Interviewer: The target is the BYS1 domain protein from Lindgomycetaceae.

Target sequence: MRLVAAISAIVAFSLASTAHAAFASVVNQCDTSVWITSTDSKTGPTTQIASTGIWSEALHFDPKTGIAITITTTKDGLWTAASTITYSYTINQASNLVYYDLDMKYGLNAAWTKGQLLVTTPYANCSSISWLHGVPPLDDRTQACQITDILLTLCAPE

Starting minibinder: DDDLDDDERRAAKNFELLEAKFSQLVRMMKNGASPKEVEKTFKQFAPQLKDFPGKDHFIRIFSQLLRTYKKRNQ

All structures and binding outcomes here are computed predictions, not laboratory measurements.

What does the first step, R67A in the binder's third helix, do?

Designer: Computed binding is essentially unchanged. Arg67 only grazes target Pro122, so alanine has little to lose. The starting design remains the incumbent, the best so far, on which the next step builds.

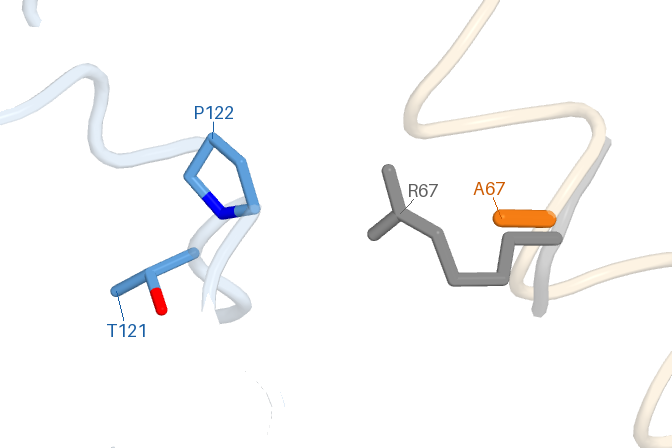
R67A near target Thr121 and Pro122, with the old side chain gray, the new one orange and target residues blue. The close-ups each come from a single predicted structure, whose polar contacts are dashed; only those that persist from model to model count as bonds in the text.

Interviewer: What about E19H+P53T, in the first and third helices?

Designer: Predicted affinity holds level, so neither is kept. Binder His19 gains only a marginal contact with target Ile54, and position 53 has no lasting contact either way.

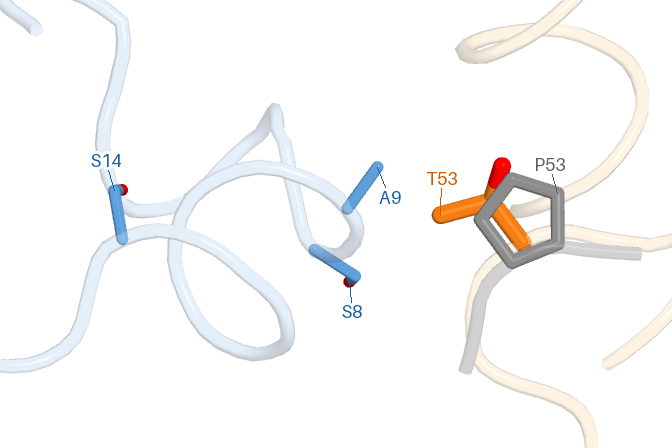
P53T with target Ser8, Ala9 and Ser14.

Interviewer: And F15Q+Q24H+H57F?

Designer: This is predicted to strengthen binding, and all three enter the incumbent. In the third helix, Phe57 gives up histidine's hydrogen bond to target Ser56 but packs against target Ile54 as well as Phe23 and Ser56, plausibly suiting this largely nonpolar patch. In the first helix, Gln15 gains contacts with target Ala9, Ile10 and Phe13, while His24 makes none. The binder also shifts, so no single replacement can take the credit.

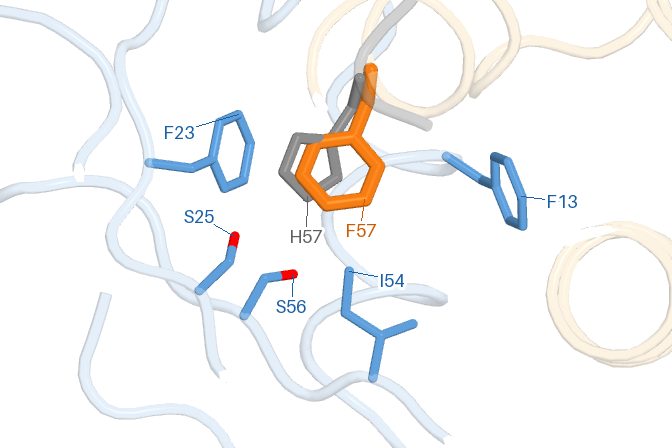
H57F with target Phe23, Ile54 and Ser56.

Interviewer: How does R60M+Q64E fare, in the third helix?

Designer: Computed binding goes down sharply, and the pair is dropped. Binder Arg60 forms a salt bridge with target Asp149 and a hydrogen bond to the backbone of target Ala21; methionine makes neither. Glu64 still hydrogen-bonds to target Thr120, so losing arginine is the likelier cause, though the added negative charge may contribute.

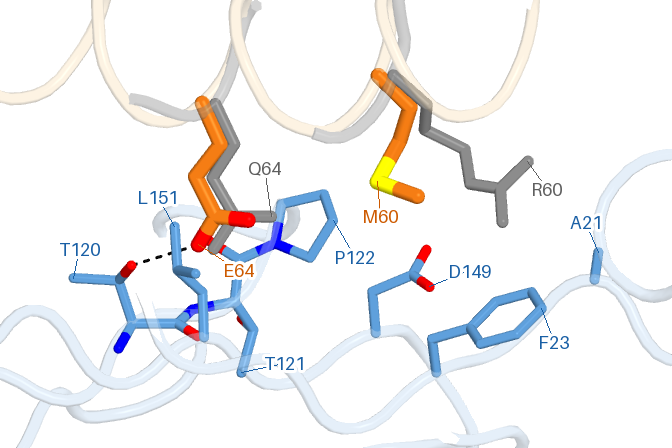
R60M+Q64E with target Ala21, Thr120 and Asp149.

Interviewer: What happens with P53T alone?

Designer: Predicted affinity rises, and Thr53 joins the incumbent. Proline's packing against target Phe13 gives way to faint contacts with target Val11 and Leu15. Elsewhere, binder Arg60 gains packing against target Phe23, and binder Leu65 against target Val27. The benefit may be indirect and depend on context, since P53T brings no gain alongside E19H in the starting design.

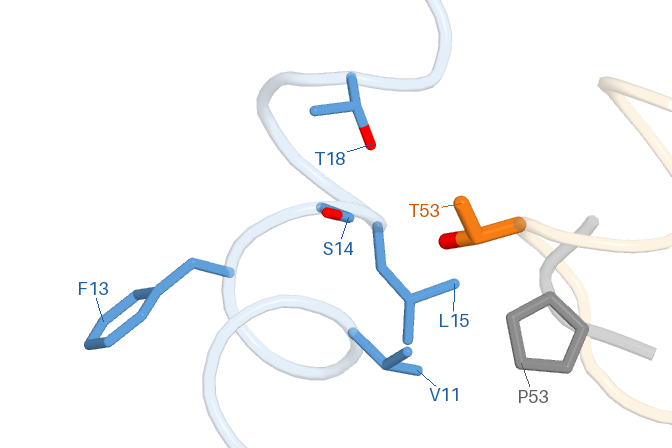
P53T with target Val11, Phe13 and Leu15.

Interviewer: And F52Y+I61Q+R67V, all in the third helix?

Designer: Computed binding stays about level, and the incumbent stands. Binder position 61 trades packing against target Asp149 and Leu151 for a hydrogen bond to Asp149 and contact with target Ile54, perhaps an even exchange. Tyr52 and Val67 lose touch with target Ala19 and Pro122, respectively.

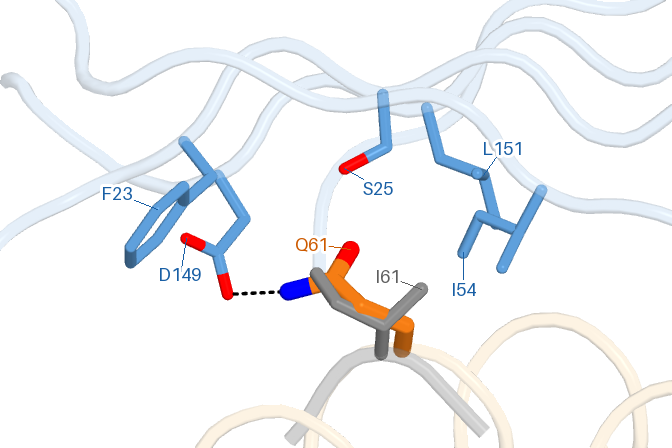
I61Q with target Ile54, Asp149 and Leu151.

Interviewer: What does F52Y+D56E+R60E do in that helix?

Designer: It is predicted to destabilize the complex greatly and is discarded. Glu60 puts a negative charge beside target Asp149, replacing a salt bridge with likely repulsion, and arginine's hydrogen bonds to the target backbone disappear. That seems more important than the peripheral Glu56, or Tyr52, which the previous step tolerates.

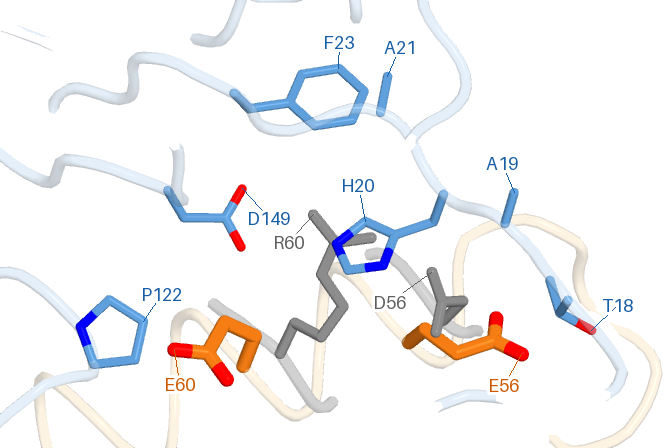
D56E+R60E with target His20, Ala21 and Asp149.

Interviewer: What about I61L?

Designer: Predicted affinity falls steeply, so isoleucine stays. Leucine keeps target Leu151 but contacts target Ile54 instead of Asp149, and binder Arg60 loses its packing against target Phe23. Similar changes accompany Gln61 without an overall penalty, so the contacts do not explain this large loss.

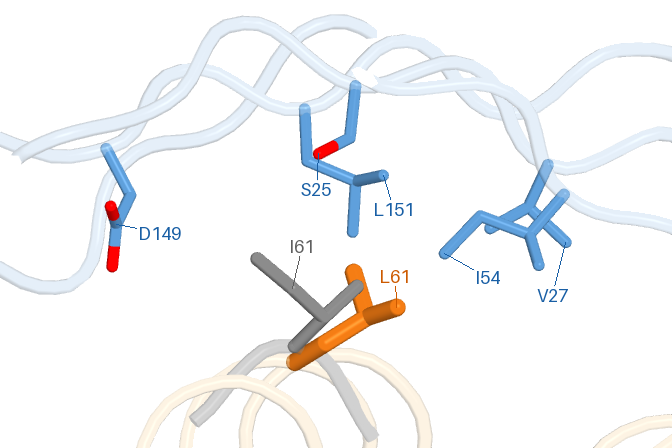
I61L with target Ile54, Asp149 and Leu151.

Interviewer: And E19H+K40A?

Designer: Computed binding hardly moves, and neither is retained. Binder His19 again brushes target Ile54, while position 40, in the second helix, has no persistent target contact.

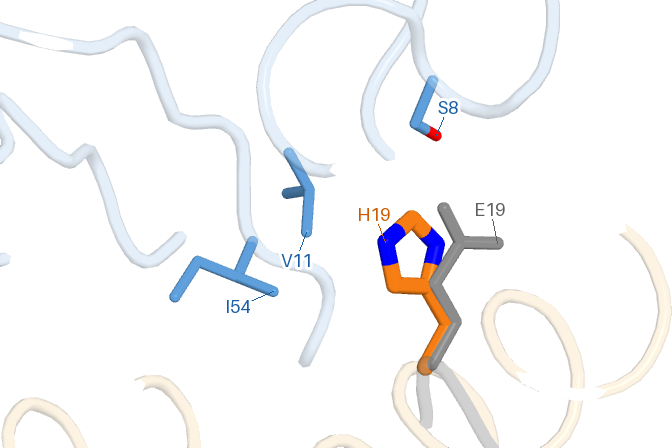
E19H with target Ser8, Val11 and Ile54.

Interviewer: How does F22W fare, in the first helix?

Designer: It is predicted to weaken binding greatly, so Phe22 stays. Tryptophan still lies against target Val27 and Ile54 and even hydrogen-bonds to the backbone of target Thr52. But the binder shifts, its Arg27 and Leu65 losing their packing against target Thr52 and Val27, respectively. The larger ring probably does not fit without displacing its neighbors.

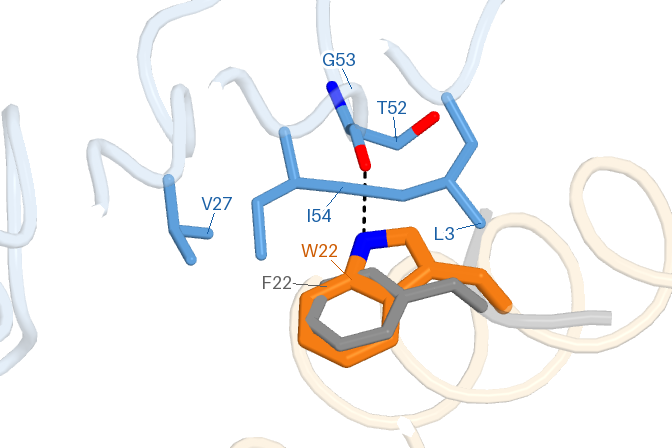
F22W with target Val27, Thr52 and Ile54.

Interviewer: What comes of V26A+Q64N?

Designer: Computed binding goes down a long way, and both are rejected. In the first helix, Ala26 loses valine's contact with target Gln29, and binder Lys30 loses its hydrogen bond to that residue's backbone. Asn64 retains most of glutamine's contacts, including hydrogen bonding to target Thr120. Either shortened side chain could be responsible.

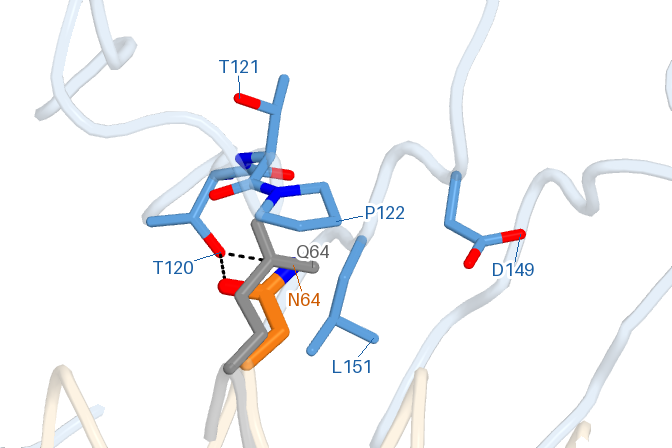
Q64N with target Thr120, Thr121 and Leu151.

Interviewer: And A11H+M29Q+F52I?

Designer: Predicted affinity falls, leaving the incumbent in place. In the first helix, binder Gln29 gains a hydrogen bond to target Gln29, while His11 loses a faint contact with target Ser8. Ile52 no longer reaches target Ala19. The binder also repositions, which may outweigh the new bond.

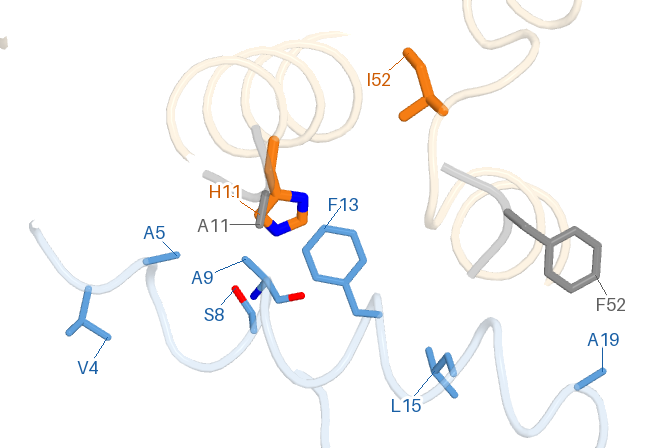
A11H+F52I with target Ser8 and Ala19.

Interviewer: What about K30A+F52A+I61M?

Designer: This step is predicted to destabilize the complex severely and is set aside. Alanine removes the salt bridge from first-helix Lys30 to target Asp31, along with its contacts to target Gln29 and Thr52. Met61 loses target Leu151, Ala52 loses target Ala19, and the binder moves. Losing lysine is a plausible cause, but so is reshaping position 61.

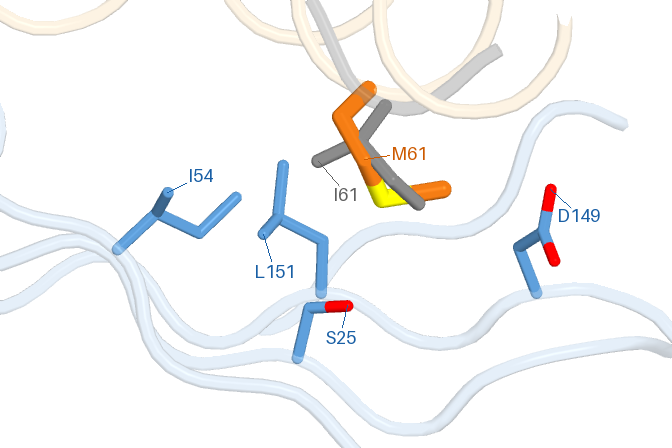
I61M with target Ile54, Asp149 and Leu151.

Interviewer: What does F52P+R72A do, at opposite ends of the third helix?

Designer: Computed binding goes up, and both enter the incumbent. Ala72 gives up a hydrogen bond to the backbone of target Glu158 but rests against both that residue and target Pro157, while binder Thr68 gains contact with target Leu118. Pro52 loses the contact with target Ala19. Alanine may let the helix settle closer, and proline often suits a helix's beginning, but their contributions cannot be separated.

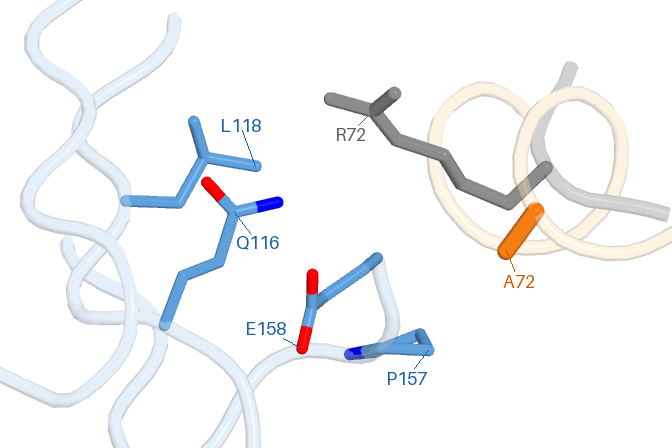
R72A with target Leu118, Pro157 and Glu158.

Interviewer: And P47K+N73V, in the second and third helices?

Designer: Predicted affinity is much the same, so neither carries forward. Neither position engages the target steadily, before or after.

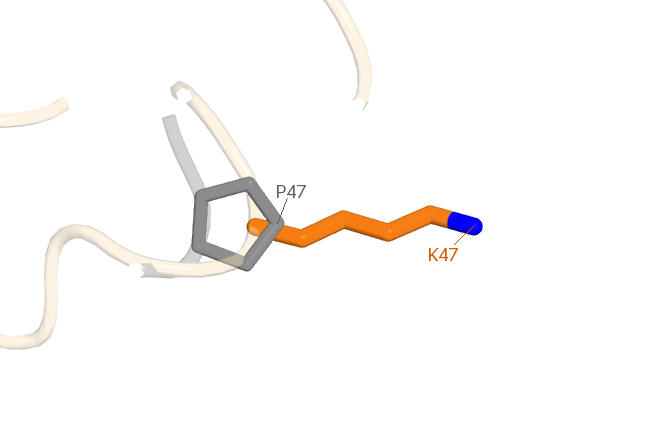
P47K, with no target residue near enough to draw.

Interviewer: How does Q15M+R60H fare?

Designer: The pair is predicted to weaken binding and is dropped. His60 only skims target Asp149, without arginine's salt bridge or its bond to target Ala21, and binder Gln64 loses its hydrogen bond to target Thr120. Met15 gains packing against target Leu3, apparently too little to compensate.

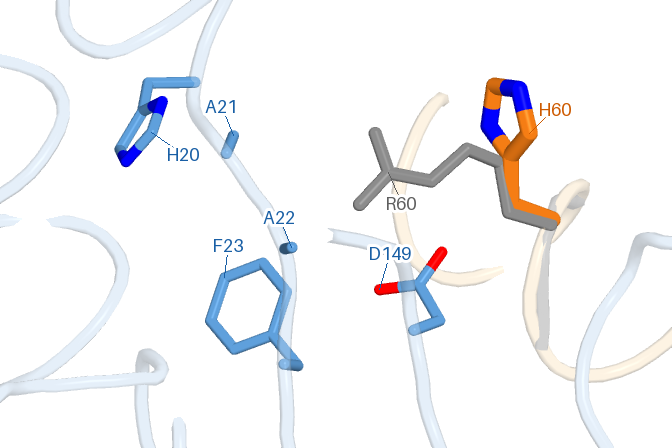
R60H with target Ala21, Phe23 and Asp149.

Interviewer: What about E19H+Q44E?

Designer: Computed binding shows no real change, and the incumbent remains. Binder His19 lightly touches target Ile54, and second-helix position 44 stays out of the interface.

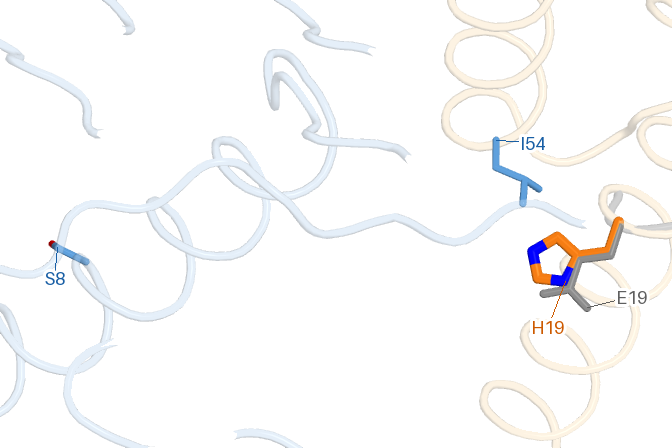
E19H with target Ser8 and Ile54.

Interviewer: And E19H alone?

Designer: Predicted affinity is again level, so Glu19 stays. Histidine's glancing contact with target Ile54 seems too slight to matter.

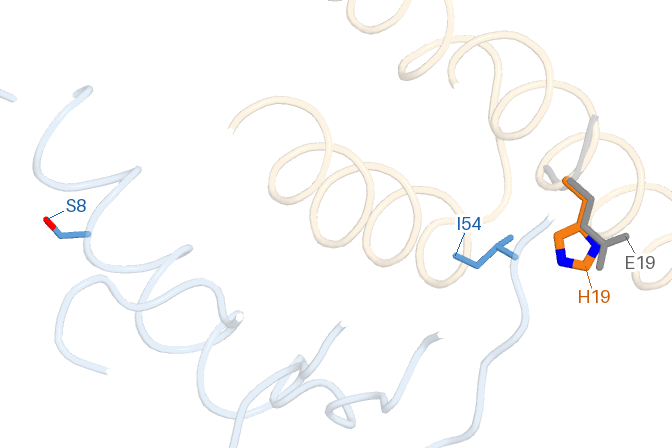
E19H near target Ser8 and Ile54.

Interviewer: Which design is best overall?

Designer: The incumbent carrying F15Q+Q24H+F52P+P53T+H57F+R72A. Its predicted affinity is far above the starting design's, and its interface is modelled with confidence.

Final sequence: DDDLDDDERRAAKNQELLEAKFSHLVRMMKNGASPKEVEKTFKQFAPQLKDPTGKDFFIRIFSQLLRTYKKANQ

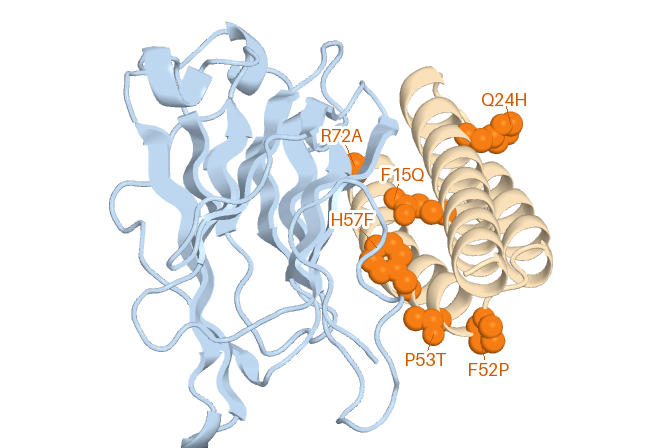
The final complex, with the target pale blue, the binder pale orange and side chains that differ from the start as orange spheres.

Interviewer: What does this target want from a binder?

Designer: The predictions favor nonpolar side chains from the first and third helices covering the target's strand residues Phe23, Val27, Thr52, Ile54 and Leu151. Binder Phe22, Val26, Phe57, Ile61 and Leu65 supply them. Around that patch, they favor positive charges at binder positions 30 and 60, facing target Asp31 and Asp149, and glutamine at 64 bonding to target Thr120. Threonine is favored at binder position 53, as is a small Ala72 together with Pro52.

They disfavor tryptophan at 22 and leucine at 61, however conservative those look. They also disfavor replacing Arg60 or Lys30, or shortening Val26 and Gln64, although that evidence comes only from combined replacements.